Mutating a nanobody against a DUF6848 domain-containing protein

The surface covered by the nanobody in this study was an acidic strand, the loop leading into it, and parts of the neighbouring helices. It belonged to the target, a DUF6848 domain-containing protein from Bacillota. All structures and binding effects described here were predicted by computation, and none was measured in a laboratory.

Target sequence: MNETREEQLINAGKAAEADKKVDVEALKKKYAASEEKVYTVVTTVQVDDETEDEFTFLFKKPKAASYDRYVKTMSNSVTKASKSFAFDNIIDEQRDMLKETVEEYPAITISLADKLLRMLGLADTTSVKKL

Starting nanobody sequence: QLQLQESGPGLVKPSETLSLTCTVSGGIVISDNVSLGWIRQPPGKGLEWIGDIDSSGITNYNPSLENRVTISVDTSKNQFSLKLSSVTAADTAVYYCARLVELGFPFHYRRVRGQGTLVTVSS

The predicted pose of the binder on its target:
């Protein structure tokens, strides 16, 4: 049935998103076998007017300790807090990707943390920024 | 820096074939990790994806257009093309070409899009 793919034909990125969703589902199945749920976070960075980078990261469900550290440290430095939160919870397979992405885009973890918390229903609706 | 530029006639008569070319500069048009695509935006409407082609020559076309669409690559000219046959006024739109590349990690993609070119279907 090709009807589920019609929505993916809105722009050039839809085919790539479908391919990433298939790969993401394979990783999700791996973690489901170990009974560990993962959360898919997609974020986009505008490189210039005509160019954007898109990242798909998978996070484990944050444990209470990780959430507590985030809350306690974010008033001091949102960047440091969000970076620690992201590295606490990224799947092992993507630690190197996250590290290199942060070196290029230091603030990306603010977006990742915000999106992950929104998926979990924990983010403040008046939070800092969407990218 | 890699750039894409659409070119082709701005006016096409009904029932004829709309033919556009996208020229890639500052990089190679296609390689194993690249997909090339066309999208359009009719006046006052949202973006509509037309189709894409990968390095293996596998194409995916919008089902509503698939009977009329051909996308091809000319590596010798560093270009790729769109042909849309049997056009009507409904095909009037701004047409964009796009290049999608998977960078050094899975799930990291870069999209570059052209500035767009208006094609009007009119007698």
């Amino acid at each position: 049935m090709n009807e589920t793919r019609e929505e993916q034909l809105i722009n050039a990125g839809k085919a790539a998103e479908a391919d990433k969703k298939v790969d993401v589902e394979a990783l999700k199945k791996k973690y489901a076998a170990s009974e560990e749920k993962v959360y898919t976070v997609v974020t986009t960075v505008q490189v210039d007017d005509e160019t954007e980078d898109e990242f798909t990261f998978l996070f484990k469900k944050p444990k209470a300790a990780s959430y507590d550290r985030y809350v306690k440290t974010m008033s001091n430095s949102v960047t440091k807090a969000s970076k620690s939160f992201a590295f606490d919870n990224i799947i092992d397979e993507q630690r190197d990707m996250l590290k290199e992405t942060v070196e290029e885009y230091p603030a990306i973890t603010i977006s990742l943390a915000d999106k992950l918390l929104r998926m979990l229903g924990l983010a403040d609706t008046t939070s800092v920024k969407k990218l | 820096q890699l750039q894409l530029q659409e070119s082709g006639p701005g006016l096409v008569k009904p029932s004829e074939t709309l033919s556009l070319t996208c020229t890639v500069s500052g990089g190679i048009v296609i390689s194993d990790n690249v997909s090339l695509g066309w999208i359009r935006q009719p006046p006052g409407k949202g973006l509509e994806w037309i189709g894409d082609i990968d390095s293996s020559g596998i194409t995916n076309y919008n089902p509503s257009l698939e009977n009329r669409v051909t996308i091809s690559v000319d590596t010798s000219k560093n270009q790729f093309s769109l042909k849309l046959s049997s056009v009507t006024a409904a095909d009037t739109a701004v047409y964009y070409c796009a290049r999608l590349v998977e960078l050094g990690f899975p799930f990291h993609y870069r999209r570059v899009r052209g500035q767009g070119t208006l094609v009007t279907v009119s007698s």

Residues are numbered sequentially along each chain, without an antibody numbering scheme.

The starting binder met the target mainly through CDR3, its third complementarity-determining loop. Binder residues F107, Y109, R111 and the framework residue R113 formed backbone hydrogen bonds with target T56, E54, E52 and E50, respectively, an alternating pattern typical of paired strands. Between them, binder H108, R110 and V112 lay against target F55, D53 and T51. Each trial mutated the best design so far, called the template, and was judged against it.

Trial 1 made the CDR3 mutation R110E, which was predicted to be strongly deleterious. The arginine had rested against target T51 and D53 and formed a salt bridge with D53. The variant could not be placed reliably on the target, plausibly because glutamate replaced that attraction with repulsion.

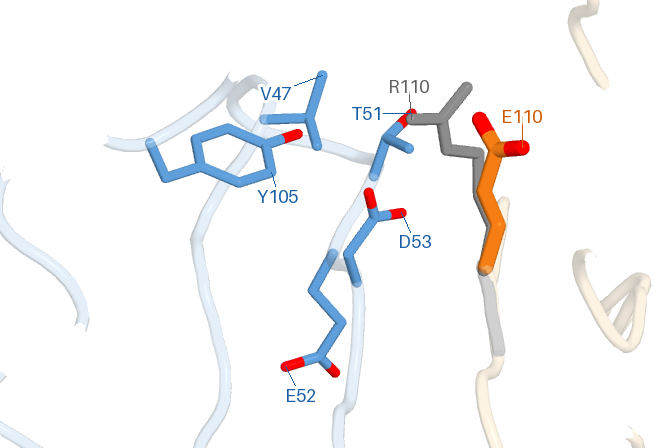
R110E laid onto the template's pose near target T51, E52 and D53, with the old side chain in gray, the new one in orange and target residues in blue. Here and below, any dashes link polar atoms that lie close in one sampled model; the text follows the consensus of the predictions, so the two can differ.

In trial 2, Y109W in CDR3 was predicted to be deleterious. Tryptophan, like tyrosine, leaned on target K20 and kept the backbone hydrogen bond with target E54. These unchanged contacts did not explain why the larger ring fared worse.

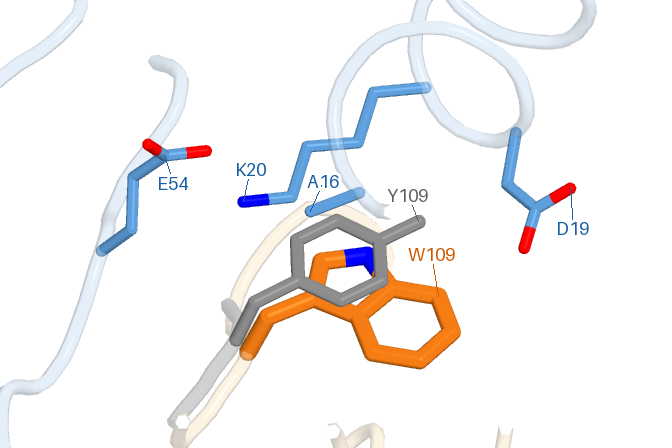
Y109W beside target A16, D19, K20 and E54.

Trial 3 combined P106T and R111N in CDR3, a pair predicted to be strongly deleterious. The proline had only grazed target M97, whereas the arginine had held target E52 through both a backbone hydrogen bond and a salt bridge. No dependable binding arrangement emerged. Losing the charge or losing proline's stiffness could have mattered, but the two effects could not be separated.

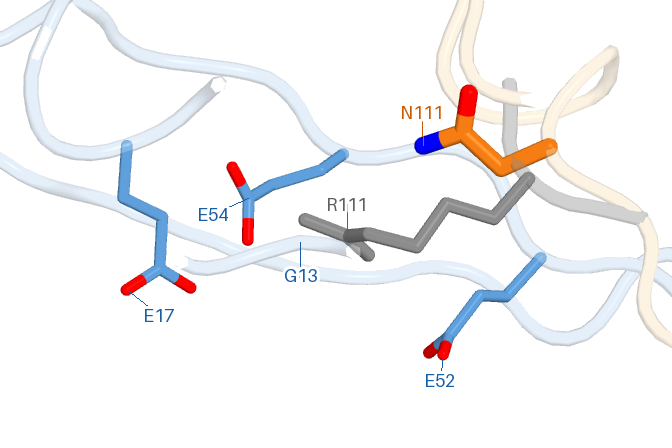
R111N laid onto the template's pose near target G13, E17, E52 and E54.

The adjacent mutations Y109R and R110G, in trial 4, were predicted to be strongly deleterious. They removed the ring that touched target K20 and the salt bridge to target D53, and left the binder's position uncertain. Neighbouring side chains in a strand point in opposite directions, so an arginine at 109 probably could not stand in for one at 110.

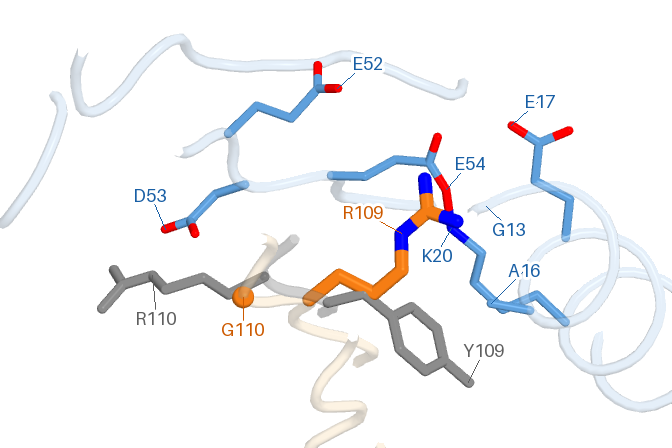
Y109R and R110G laid onto the template's pose near target K20, D53 and E54.

Trial 5 paired F105I with H108F in CDR3, and the predicted effect was strongly deleterious. Binder F105 had contacted target D96, M97 and E100, while H108 had sat against target D53 and F55 and hydrogen-bonded to D53. A phenylalanine side chain cannot make that bond. This was one possible cause, although the modelled complex was unreliable and neither mutation was tested alone.

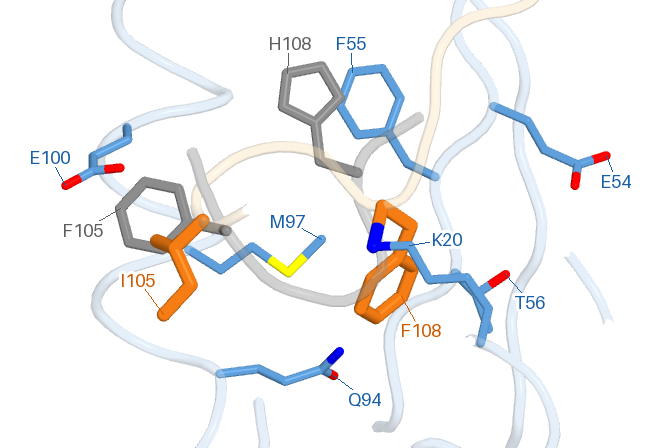
H108F and F105I with target F55, M97 and E100.

R111L, the sole mutation in trial 6, was predicted to be strongly deleterious. Leucine could not reproduce the arginine's salt bridge with target E52, and the variant found no convincing fit. The starting design, still the template, may have depended on that charge pair.

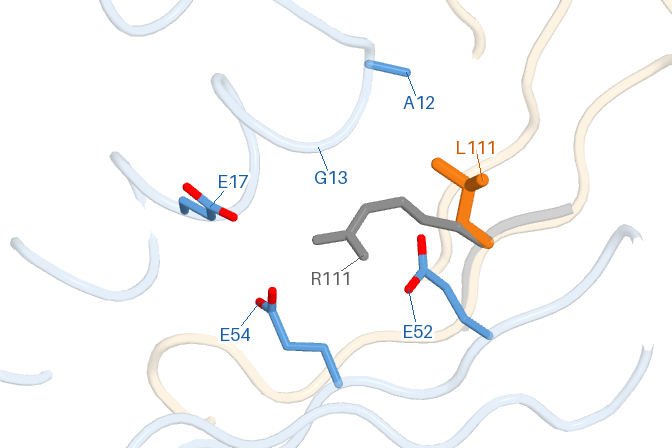
R111L laid onto the template's pose near target A12, G13, E52 and E54.

Trial 7 introduced Y109K, which was predicted to be beneficial and became part of the template. Lysine kept the backbone hydrogen bond with target E54 but gave up the tyrosine's contact with target K20. The binder shifted, and its F105 came away from target D96, M97 and E100. A flexible, positive side chain may have suited the acidic strand better than a ring did, but no new salt bridge appeared to confirm this.

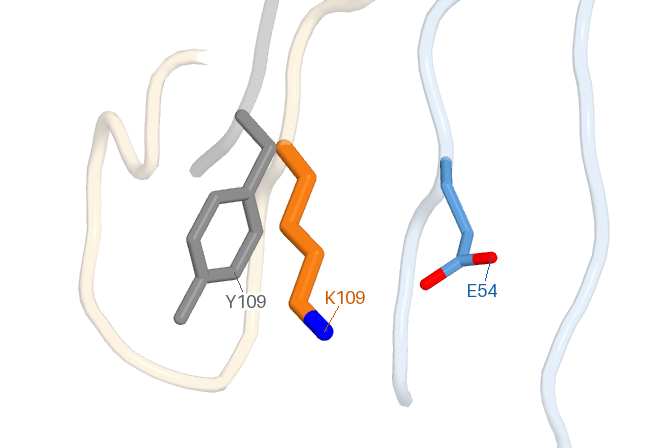
Y109K beside target E54, with the old binder laid onto the new pose.

In trial 8, F105G and R111I together were predicted to be beneficial, and both were carried forward. Binder F105 had by then only brushed target V22, and glycine made no lasting contact. Isoleucine retained the backbone bond with target E52 without the salt bridge. As the pose adjusted, binder E102 in CDR3 gained a salt bridge with target K20, and binder P106 settled against target D23.

Those gains may have offset the lost charge pair, although neither mutation could be credited alone. The contrast with R111L showed that similar substitutions could fare differently: the side chain's shape, the lysine at 109 or the accompanying glycine might each have made the difference.

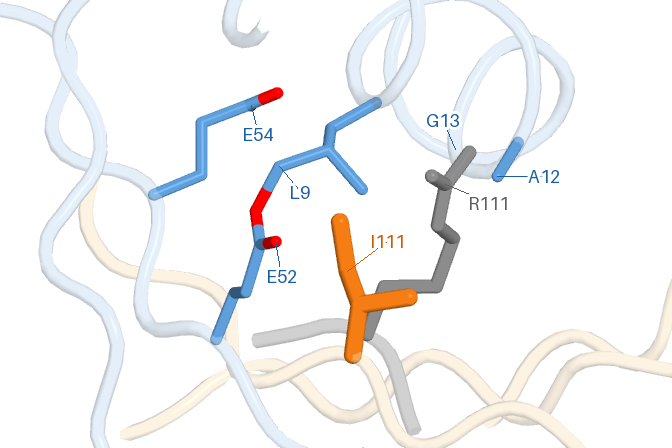
R111I near target L9, A12, G13 and E52, with the old binder laid onto the new pose.

Trial 9 tested H108Y, predicted to be strongly deleterious. Histidine had fitted against target D53 and F55 while hydrogen-bonding to D53, and the tyrosine variant had no trustworthy placement. Tyrosine can also donate a hydrogen bond, but its hydroxyl lies farther from the backbone, so the ring was probably too long for this site.

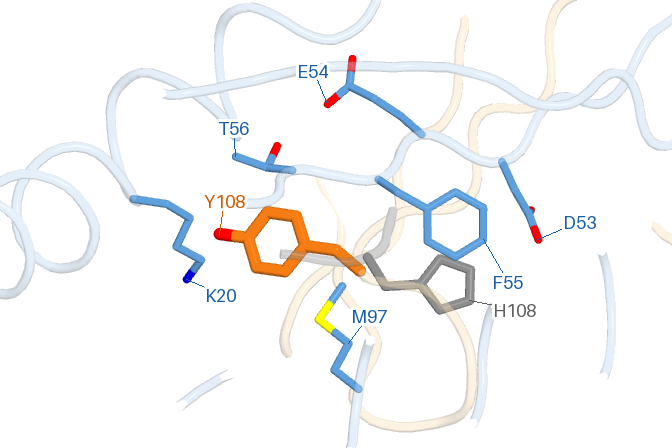
H108Y laid onto the template's pose near target D53, F55 and M97.

F107T, in trial 10, was predicted to be deleterious. The phenylalanine had reached across target D23, V24, L27, T56 and M97. In a shifted pose, threonine preserved the backbone bond with T56 and still touched T56 and M97, but lost the rest. The small polar side chain apparently could not cover this largely hydrophobic patch.

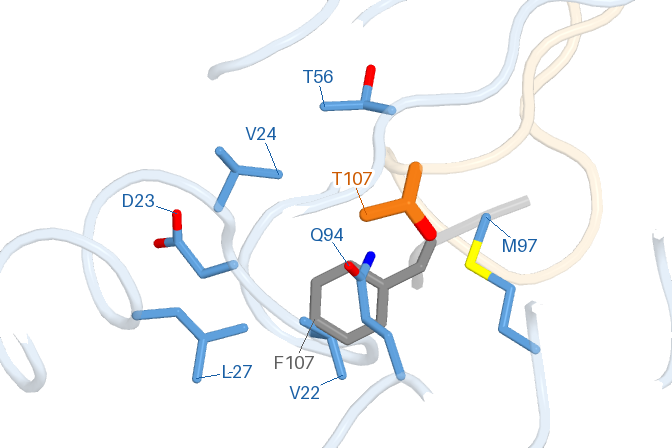
F107T among target D23, V24, L27, T56 and M97.

Trial 11 made R110Y, with a strongly deleterious predicted effect. The arginine's contacts with target T51 and D53 gave way to a complex that could not be modelled with confidence. Tyrosine offered bulk without charge, which suggested that filling the space was no substitute for the salt bridge to D53.

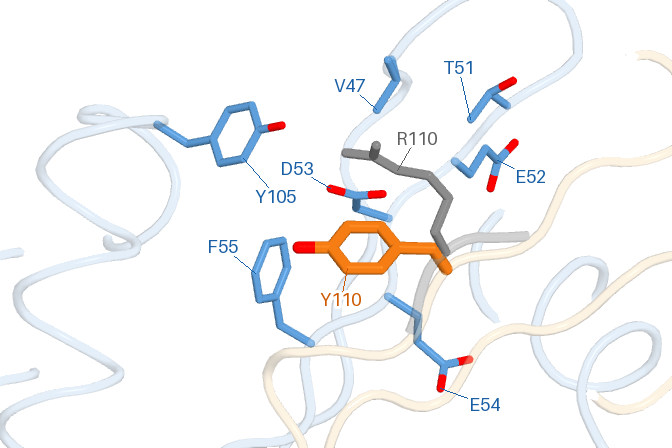
R110Y laid onto the template's pose near target V47, T51, D53 and F55.

Trial 12 joined E102K with K109N, and the combination was predicted to be strongly deleterious. Binder E102 had paired with target K20, and binder K109 had bonded through its backbone to target E54. The variant's placement was uncertain. Repulsion between the new lysine and K20 was a reasonable explanation, but losing the charge at 109 could also have contributed.

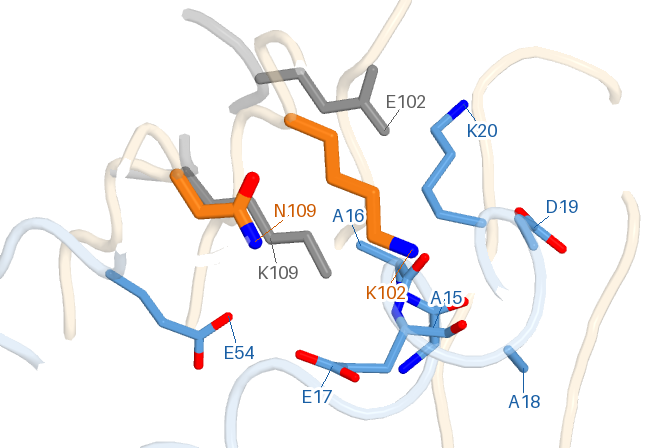
K109N and E102K laid onto the template's pose near target E17, K20 and E54.

In trial 13, R110K was predicted to be deleterious. Lysine kept the salt bridge with target D53 and the contact with target T51, but no longer packed against D53. The pose moved, costing binder E102 its salt bridge with target K20 and binder V112 its contact with T51. The penalty was milder than for glutamate or tyrosine, suggesting that charge supplied part of arginine's value and its broad, flat guanidinium group supplied more.

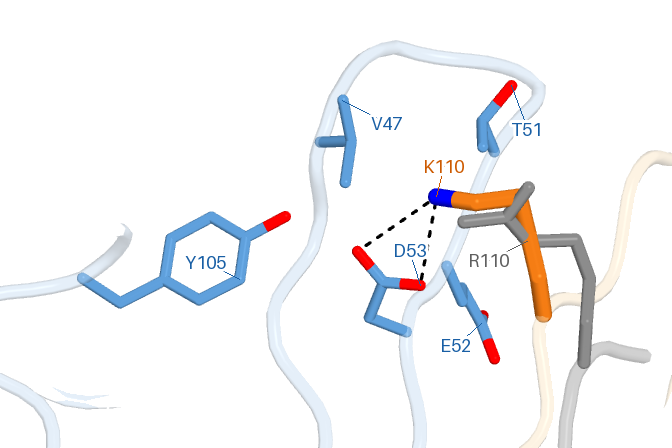
R110K beside target V47, T51, E52 and D53.

The mutation in trial 14, H108T, was predicted to be deleterious. Threonine still touched target F55 but lost both the packing and the hydrogen bond with target D53. Binder E102 also parted from target K20 as the pose shifted. Taken with H108Y, this suggested that histidine had a suitable length and polarity to engage D53 and F55 at once.

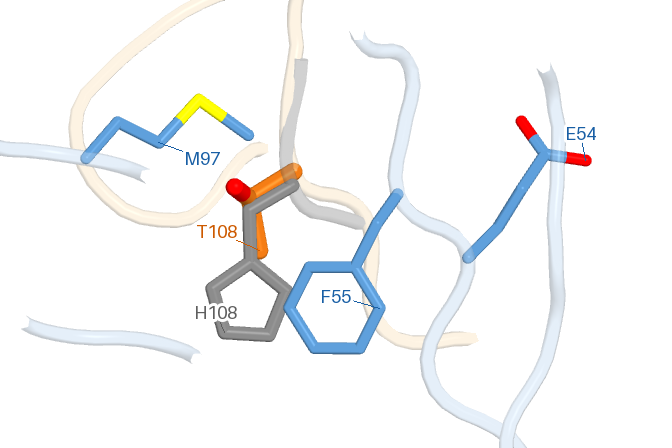
H108T near target E54, F55 and M97, with the old binder laid onto the new pose.

Trial 15 tried K109R, which was predicted to be neutral, so the template kept its lysine. Arginine maintained the backbone bond with target E54 and also lay against that residue. With a shift in pose, binder F107 reached target L58, while binder E102 and R110 lost packing against target K20 and D53, respectively. The gains and losses seemed to cancel.

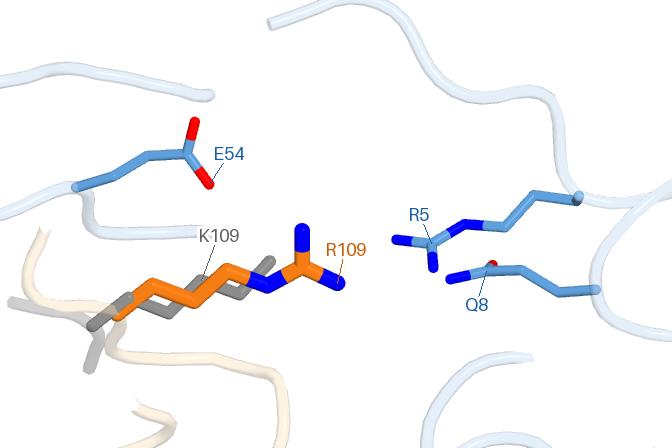
K109R near target R5, Q8 and E54, with the old binder laid onto the new pose.

E102Y and I111F, made together in trial 16, were predicted to be neutral and were not retained. Tyrosine gave up the salt bridge with target K20 and found no stable partner. Phenylalanine kept the backbone bond with target E52 and added packing there, while a shift brought binder P106 against target V24. The K20 salt bridge therefore appeared dispensable, at least when other contacts were gained.

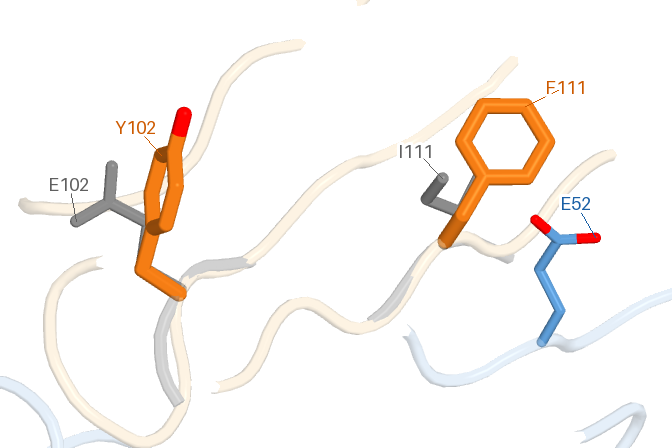
I111F and E102Y with target E52, the old binder laid onto the new pose.

Trial 17 made G104Y in CDR3. It was predicted to be beneficial, and the variant became the template. Glycine had made no consistent contact, whereas tyrosine rested against the target's helical residues E17 and M97. The binder adopted a different pose, which kept the backbone pairing but lacked the salt bridge from its E102 to target K20. The gain may have come from the ring's added contact, from restricting a flexible loop, or from the repositioning itself.

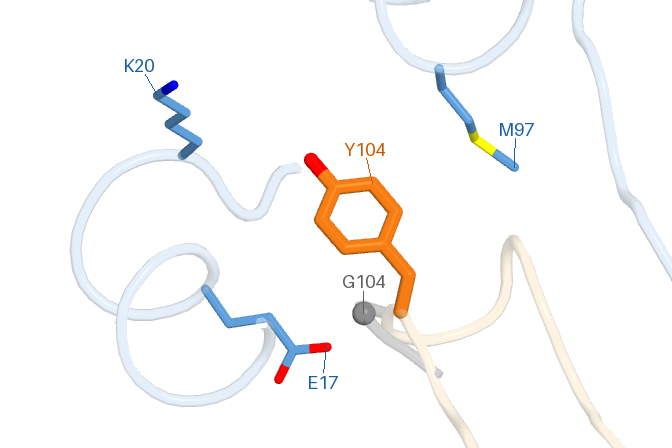
G104Y near target E17, K20 and M97, with the old binder laid onto the new pose.

Trial 18 introduced N33D and S35T in CDR1, a pair predicted to be neutral and not carried forward. Neither position held a steady contact with the target before or after mutation. The pose shifted and binder E102 regained its salt bridge with target K20, without a net advantage.

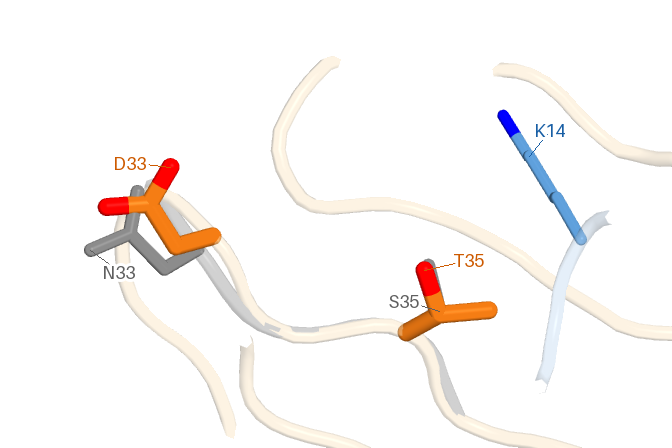
N33D and S35T with target K14, the old binder laid onto the new pose.

The best design overall came from trial 17 and carried G104Y, F105G, Y109K and R111I. Together these mutations were predicted to be strongly beneficial relative to the start, and the interface was modelled with confidence.

Final nanobody sequence: QLQLQESGPGLVKPSETLSLTCTVSGGIVISDNVSLGWIRQPPGKGLEWIGDIDSSGITNYNPSLENRVTISVDTSKNQFSLKLSSVTAADTAVYYCARLVELYGPFHKRIVRGQGTLVTVSS

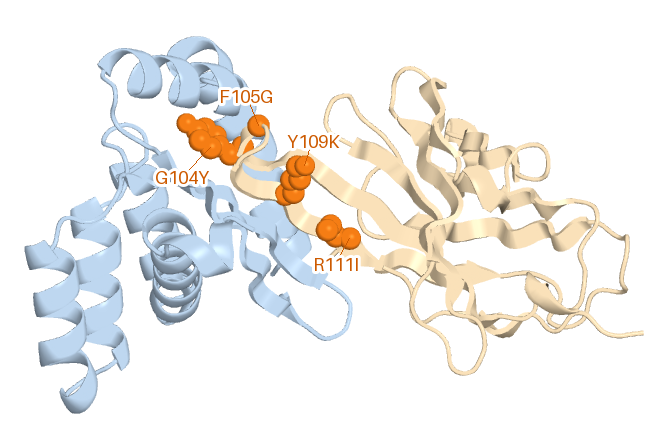
The whole final complex, with the target in pale blue, the binder in pale orange and the side chains that differ from the start as orange spheres.

The predictions favored a binder that paired its backbone, at positions 107, 109, 111 and 113, with the target's stretch from E50 to T56. Along that pairing, they favored a large hydrophobic ring at 107 for target V24, L27 and M97, histidine at 108 for target D53 and F55, and arginine at 110 for target T51 and D53. Every replacement tried at these positions fared worse, so the changes to avoid were shrinking 107, substituting a larger ring or a shorter side chain at 108, and removing or reversing the charge at 110. Even lysine fell short there.

Around that core, the predictions favored tyrosine at binder position 104, reaching target E17 and M97, and lysine or arginine over an aromatic residue at 109. Position 111 accepted isoleucine or phenylalanine in designs carrying G105 and K109, although leucine was strongly disfavored in the starting design. Hydrophobic residues there were best judged together with the rest of the loop.